# An antibody Fv against a helical face of a Streptomyces transposase

The surface covered by this antibody was a largely helical face of a Streptomyces transposase. A tryptophan and several aliphatic side chains gave it a nonpolar patch, while aspartates, glutamates and arginines supplied charge, and a short acidic loop completed the site. All structures and binding effects described here were computed, and none was measured.

Target sequence: MRAAVPPFTEVGLRRVLEKVQRWAPYVDGLLLDDVAAVLDDYTPTEHEVDEHAQRLRGHLMRLVHLAVVSKVAEQDGQVADLIERGRAIGTEEVPTDHRRAVGHLRRMAWTLDELLERLLAHQCLGEAP

Starting heavy-chain and light-chain variable domains: VH: QVQLQESGPGLVKPSETLSLTCTVSGFSVSNRNLHWVRQAPGKGLEWLGVIDRKGDTNYNTPFTSRLTISVDTSKNQFSLKLSSVTAADTAVYYCARGYSLFPGHWGQGTLVTVSS VL: EIVLTQSPDFQSVTPKEKVTITCRASQSIGDNLHWYQQKPDQSPKLLIKHADFSASGIPSRFSGSGSGTDFTLTINSLEAEDAATYYCQQSESSPATFGQGTKLEIK

Modelled complex:
Amino acid sequence: MRAAVPPFTEVGLRRVLEKVQRWAPYVDGLLLDDVAAVLDDYTPTEHEVDEHAQRLRGHLMRLVHLAVVSKVAEQDGQVADLIERGRAIGTEEVPTDHRRAVGHLRRMAWTLDELLERLLAHQCLGEAP
Amino acid sequence: QVQLQESGPGLVKPSETLSLTCTVSGFSVSNRNLHWVRQAPGKGLEWLGVIDRKGDTNYNTPFTSRLTISVDTSKNQFSLKLSSVTAADTAVYYCARGYSLFPGHWGQGTLVTVSS
Amino acid sequence: EIVLTQSPDFQSVTPKEKVTITCRASQSIGDNLHWYQQKPDQSPKLLIKHADFSASGIPSRFSGSGSGTDFTLTINSLEAEDAATYYCQQSESSPATFGQGTKLEIK
């Protein structure tokens, strides 16, 4: 038996967790930039499509995961629909035809944007100023 | 819930400056492209301009000399100033959030009448 | 600037019927065409993005199609609440422009 004092007390660990938990996940400028680059800034070139698709897929899967773990779909049927749409479009192959590929990127970006909007409204994440 | 609400005087005298404020909630004004659109009574929609996330503005051609769109991040607001107004500027003014040239979420609109 | 011409300007329609509204752009805009619904004394509401992508929460009876210069909004089984003015809008180039509107009334 020894009186080894732990580096952190249970109360101290709870206080750290409380501060971390109050720091809700938030959208960063990279997600917003990637969505904007596809929706209205310009039509992506053939060279840019795969990079855009990869980044949009990453963002989409992260927001779908957040939506699932937050259980917000239990109180918002539109979120449930967006989770299903997000999973579907996130697993589809990007079409080889450039015009259809741009359409695919835009559908990913709109699904992202709508899901982001719902998660912000449910306070599942915040926006940094 | 994303909300936008226009506010400002309903009556403005000719030659003066029309000044409107859009107060938003559910998002940060610094993270979205912000639009003003107007609609004269009984007429269609007319896009006035946008301010992007970097603070750069893009104004519809007839308004480039009279229109200023600006952002106040500390109040989570953005504003419109339209100088040298005439009766032709009588309209419902909408603020909106969207993308570069694409308004998405709209405020309720506020009627501004230009009259002596 | 890009001019959008809608057709028809006005249409009176029986409930449950199919309605088609067209929008023609003065030059190619790809799929950068969006549709809005505006009910009397209300702000516009976005229905269709990028020609054919419906926002979540929009009734499935609304659909969009087209690319380039010719675009269509379709309402497959009209409801009484669909009485409104419909606008197309392009985001291809500045300035953003709207069509002149199509007013739908229910018989």

Numbering runs sequentially along each chain and follows no antibody convention. At each step, a variant with one or more swaps was compared with the parent, meaning the best design up to that point.

## Step 1: light-chain D31S

Light-chain D31, in CDR-L1, formed a salt bridge with target R106. Replacing it with serine was computed to be about neutral, and the parent was kept. The serine made no lasting contact with the target, which suggests that the ion pair had added little, as often happens when water competes for both charges.

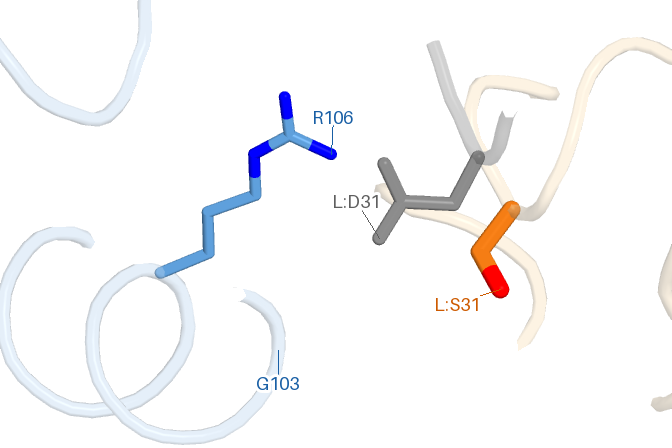
Light-chain D31S is shown with the old side chain in gray, the new one in orange, and target G103 and R106 in blue. Throughout, dashed lines are the polar contacts of just the one model drawn; the discussion ignores those that don't recur across predictions.

## Step 2: heavy-chain R32F

In CDR-H1, heavy-chain R32 paired with target E127. The swap to phenylalanine was computed to be favorable, and this variant became the parent.

The ring only grazed target D113. The salt bridge disappeared, along with a backbone hydrogen bond from heavy-chain S28 to target E127 and a contact between heavy-chain R53 and target L32. These changes do not explain the gain, although the arginine may have cost more to immobilize and desolvate than its pairing returned.

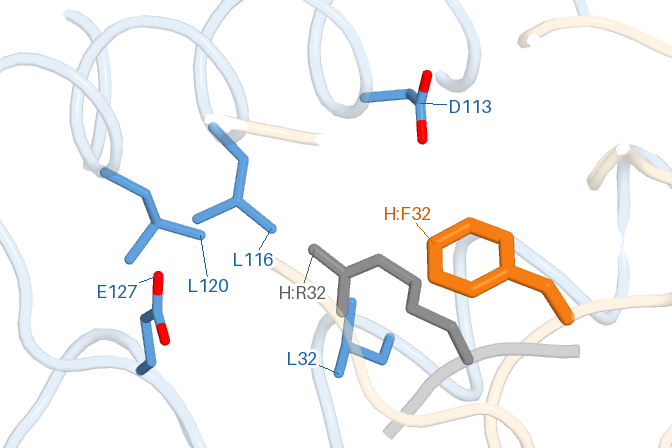
Heavy-chain R32F is shown with target L32, D113, L116, L120 and E127.

## Step 3: heavy-chain Y99S

Heavy-chain Y99, in CDR-H3, lay against target V35, A36, L39, D40, W110 and D113, and was hydrogen-bonded to D113. Shortening it to serine was computed to be strongly unfavorable, so the tyrosine stayed.

The variant could not be placed reliably on the target. Serine retains a hydroxyl but lacks the ring, and it probably could neither cover the nonpolar patch nor reach the aspartate.

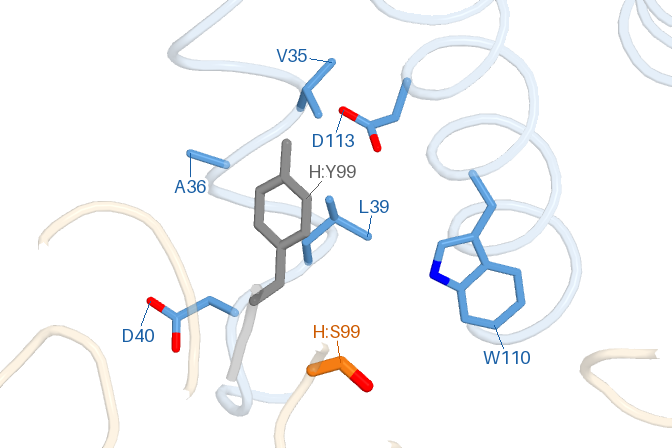
Heavy-chain Y99S appears among target V35, A36, L39, D40, W110 and D113.

## Step 4: heavy-chain F32Y

This swap added a hydroxyl to heavy-chain F32, which had only a glancing contact with target D113. The computed result was essentially unchanged, and the parent kept its phenylalanine. Tyrosine brushed target L32 and D113 without gaining a hydrogen bond, consistent with a peripheral position that accepted either ring.

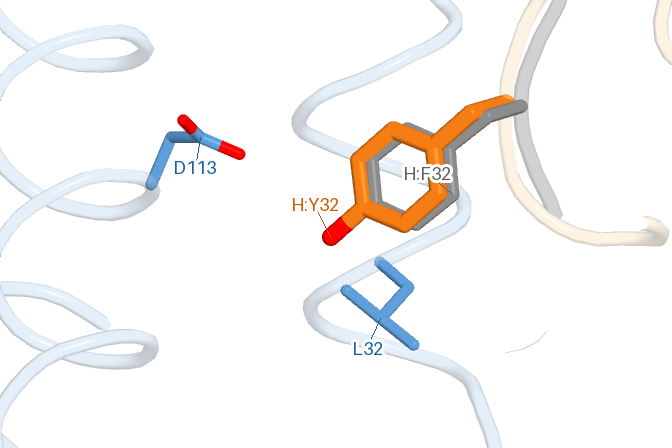
Heavy-chain F32Y is drawn beside target L32 and D113.

## Step 5: heavy-chain S100E + light-chain F53E

Glutamate replaced both heavy-chain S100 in CDR-H3 and light-chain F53 in CDR-L2. The serine had rested against target D40, with a backbone hydrogen bond to that residue and a hydrogen bond to D41. The phenylalanine had leaned on target R85, I89, R107 and W110. Together the swaps were computed to be highly unfavorable, and neither was retained.

No dependable bound arrangement emerged. One glutamate may have been repelled by the acidic loop, while the other gave up an aromatic contact that nearby arginines might not repay. Their separate effects could not be determined.

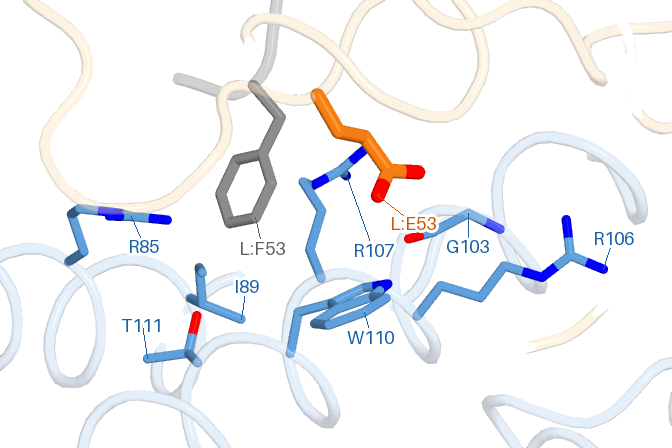
Light-chain F53E is shown with target residues including R85, I89, R107 and W110.

## Step 6: heavy-chain Y99M + H105Y

Heavy-chain Y99, which spanned the nonpolar patch and bonded to target D113, became methionine. Heavy-chain H105, a CDR-H3 residue that touched and hydrogen-bonded to target E117, became tyrosine. This combination was computed to be very unfavorable, and the parent stood.

The geometry of the complex was left uncertain. Methionine is nonpolar but offers neither a flat ring nor a hydroxyl, a plausible source of the loss, though the larger residue facing target E117 may also have contributed.

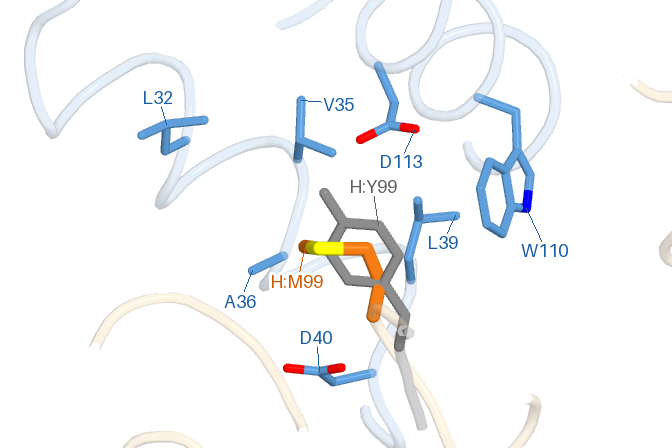
Heavy-chain Y99M, overlaid on the parent's pose, is shown with target L32, V35, A36, L39, D40, W110 and D113.

## Step 7: light-chain K49Y + A55S

Light-chain K49, a framework residue, lay along target W110 and formed a salt bridge with E114. Light-chain A55, in CDR-L2, just reached that same glutamate. Changing them to tyrosine and serine was computed to make little difference, and the pair was not carried forward.

The tyrosine preserved the contact with target W110 and hydrogen-bonded to E114, while the serine skimmed R85 and E114. Light-chain S56 exchanged its packing against target E114 for a further hydrogen bond. In this setting, neutral donors apparently could stand in for the salt bridge.

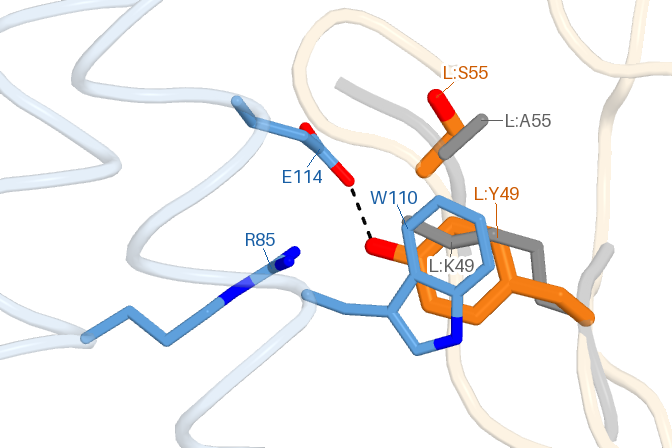
Light-chain K49Y + A55S is shown with target R85, W110 and E114.

## Step 8: heavy-chain S100W

Heavy-chain S100, the hydrogen-bonding partner of target D40 and D41, was enlarged to tryptophan. The swap was computed to be strongly unfavorable and was dropped.

Tryptophan touched both aspartates and still bonded to target D41, but the backbone hydrogen bond to D40 was gone. Its bulk probably kept the CDR-H3 main chain from approaching the acidic loop closely.

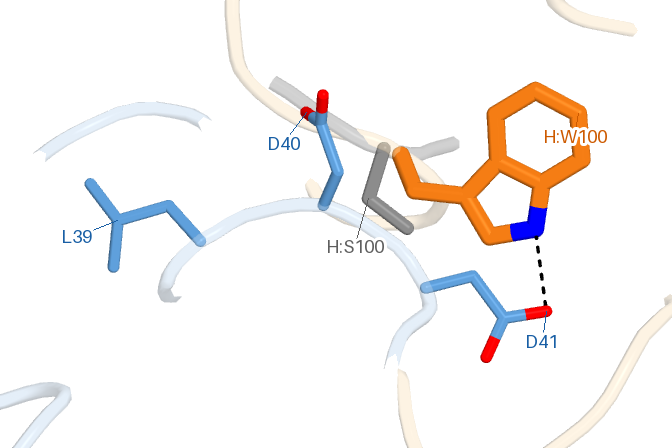
Heavy-chain S100W is drawn next to target L39, D40 and D41.

## Step 9: heavy-chain Y99G + L101N

Glycine replaced heavy-chain Y99, removing the side chain that met the nonpolar patch and target D113. Asparagine replaced heavy-chain L101, a CDR-H3 residue with no persistent target contact. The pair was computed to be unfavorable by a wide margin, leaving the parent in place.

There was no trustworthy model of the complex. Loss of the tyrosine was the likelier cause, given step 3, but an effect of the asparagine on loop shape could not be excluded.

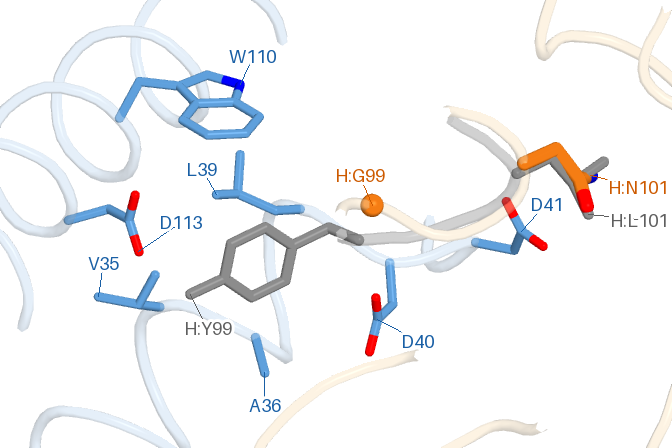
Heavy-chain Y99G + L101N, overlaid on the parent's pose, appears with target V35, A36, L39, D40, D41, W110 and D113.

## Step 10: light-chain K49I + S56V

Isoleucine replaced light-chain K49, the partner of target W110 and E114, and valine replaced light-chain S56 in CDR-L2. That serine had hydrogen-bonded to target Q78 and met E114 through both packing and a backbone hydrogen bond. The outcome was computed to be highly unfavorable, and both swaps were discarded.

Isoleucine still touched target W110 but made no salt bridge. Valine contacted target Q78, L82 and E114, keeping the backbone bond and losing the one to Q78. Elsewhere, heavy-chain R97 paired with target D113, and light-chain L46 took over from light-chain H50 in packing against target W110. The added contacts seemingly failed to offset the lost polar ones, though this step alone could not apportion the effect.

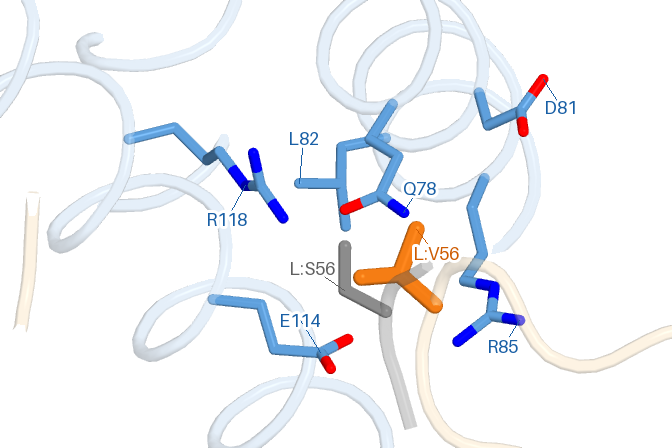
Light-chain S56V is shown with target Q78, D81, L82, R85, E114 and R118.

## Step 11: light-chain K49I

Here light-chain K49, with its contact to target W110 and salt bridge to E114, was the only residue changed. Isoleucine alone was computed to be strongly unfavorable, so the lysine remained.

The new side chain met target W110 but offered nothing to E114. Again light-chain L46 gained packing against the tryptophan and light-chain H50 lost it. This swap was therefore enough to produce a large loss without the valine. Comparison with step 7 suggests that the position needed a polar group able to reach the glutamate.

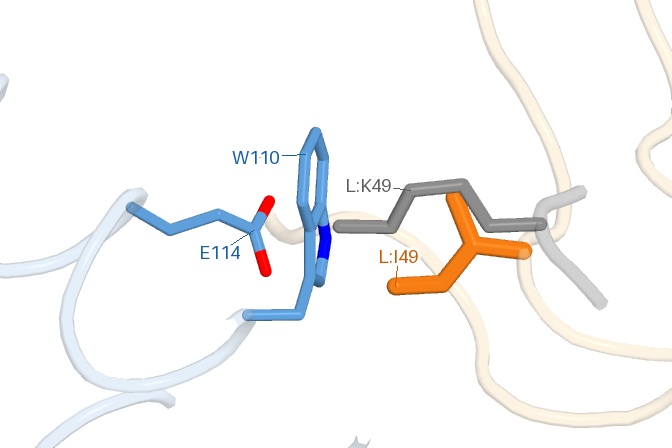
Light-chain K49I is drawn with target W110 and E114.

## Step 12: light-chain K49M + D52Y

Light-chain K49, beside target W110 and E114, became methionine, while light-chain D52 in CDR-L2, which formed a salt bridge with target R107, became tyrosine. The two were computed to be very unfavorable together and were not adopted.

The variant had no well-defined placement on the target. Methionine resembles the lysine stalk without its charged tip, so the result fits a need for a partner to target E114. Removal of the aspartate's ion pair may have mattered as well.

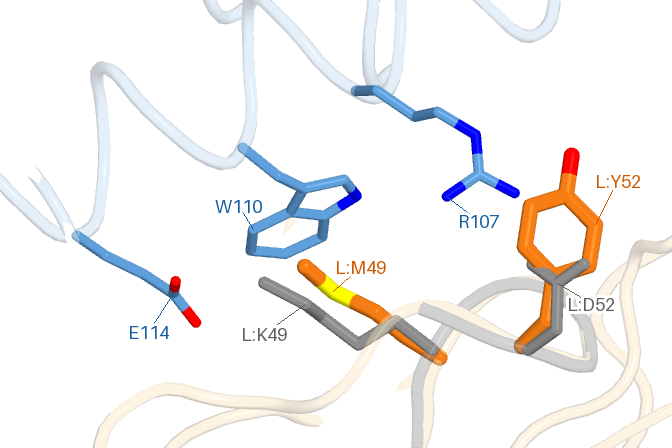
Light-chain K49M + D52Y, overlaid on the parent's pose, is shown with target R107, W110 and E114.

## Step 13: heavy-chain F102L

Heavy-chain F102, in CDR-H3, rested against target W110. Leucine in its place was computed to be favorable, and the variant, which also carried heavy-chain R32F, became the parent.

Leucine touched the same tryptophan, so the contacts gave no clear reason for the gain. A smaller, branched side chain may simply have fitted more comfortably beside the indole.

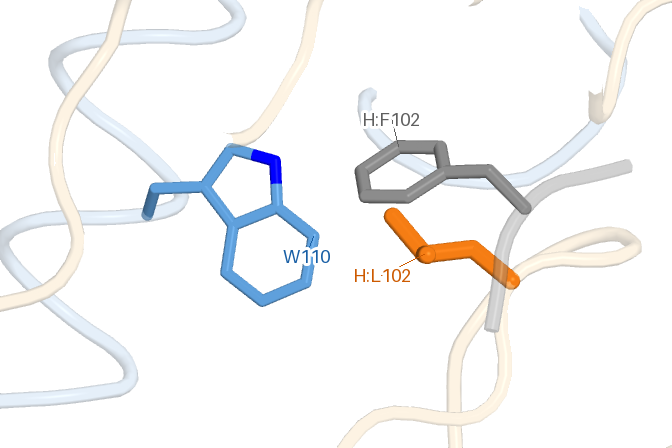
Heavy-chain F102L is shown beside target W110.

## Step 14: heavy-chain S100G + light-chain A55H

Heavy-chain S100, which bonded to target D40 and D41, was trimmed to glycine. Light-chain A55, in faint contact with target E114, was enlarged to histidine. The combination was computed to be favorable, and both swaps were kept.

Glycine preserved the backbone hydrogen bond to target D40 while giving up the serine's other contacts, and histidine settled against E114. Heavy-chain R97 gained a salt bridge with target D113, and light-chain S56 added a hydrogen bond to target E114. On the other hand, light-chain K49 came near the like charge of target R85, and light-chain H50 lost its packing against target W110. Glycine may have eased the fit of CDR-H3, or histidine may have filled space beside the glutamate, but neither swap was tested alone.

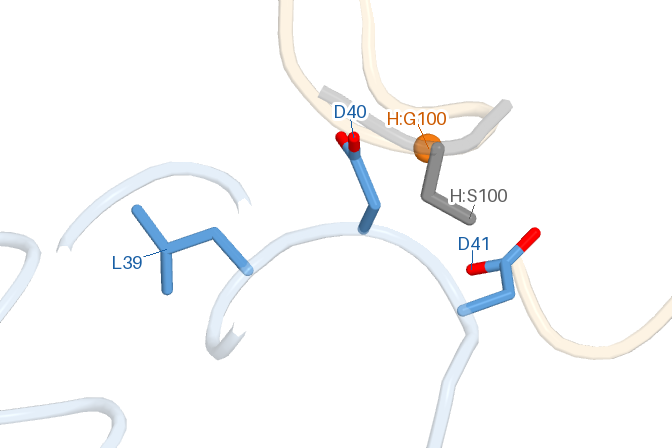
Heavy-chain S100G is drawn with target L39, D40 and D41.

## The resulting design

The best design overall carried heavy-chain R32F + S100G + F102L and light-chain A55H. Its predicted binding was far more favorable than that of the start, and its interface was modelled with confidence.

Final sequences: VH: QVQLQESGPGLVKPSETLSLTCTVSGFSVSNFNLHWVRQAPGKGLEWLGVIDRKGDTNYNTPFTSRLTISVDTSKNQFSLKLSSVTAADTAVYYCARGYGLLPGHWGQGTLVTVSS VL: EIVLTQSPDFQSVTPKEKVTITCRASQSIGDNLHWYQQKPDQSPKLLIKHADFSHSGIPSRFSGSGSGTDFTLTINSLEAEDAATYYCQQSESSPATFGQGTKLEIK

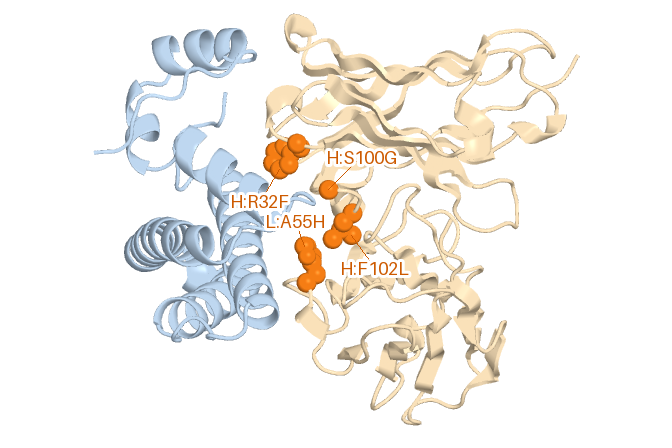
The whole final complex is shown with the target in pale blue, the binder in pale orange, and side chains that differ from the start as orange spheres.

## What this surface asked of a binder

The predictions favored an interface built around target W110 and the neighboring acids. Heavy-chain position 99 was best served by tyrosine, with its ring on the nonpolar patch and a hydrogen bond to target D113. Light-chain position 49 called for a side chain that could both lie along target W110 and bond to E114, as lysine did, or tyrosine in the company of light-chain A55S. At heavy-chain position 102, leucine was preferred to phenylalanine.

The predictions also favored a small residue at heavy-chain position 100 that preserved the backbone bond to target D40, with glycine doing best when paired with light-chain H55. An aromatic ring was preferred to arginine at heavy-chain position 32, and the salt bridge from light-chain D31 was dispensable. Light-chain D52 and F53 and heavy-chain H105 remained in the interface, but their individual importance was never isolated.

The changes to avoid, by these predictions, were removing the tyrosine at heavy-chain position 99, putting a purely nonpolar residue at light-chain position 49, and placing bulk, or possibly negative charge, against the target's acidic loop.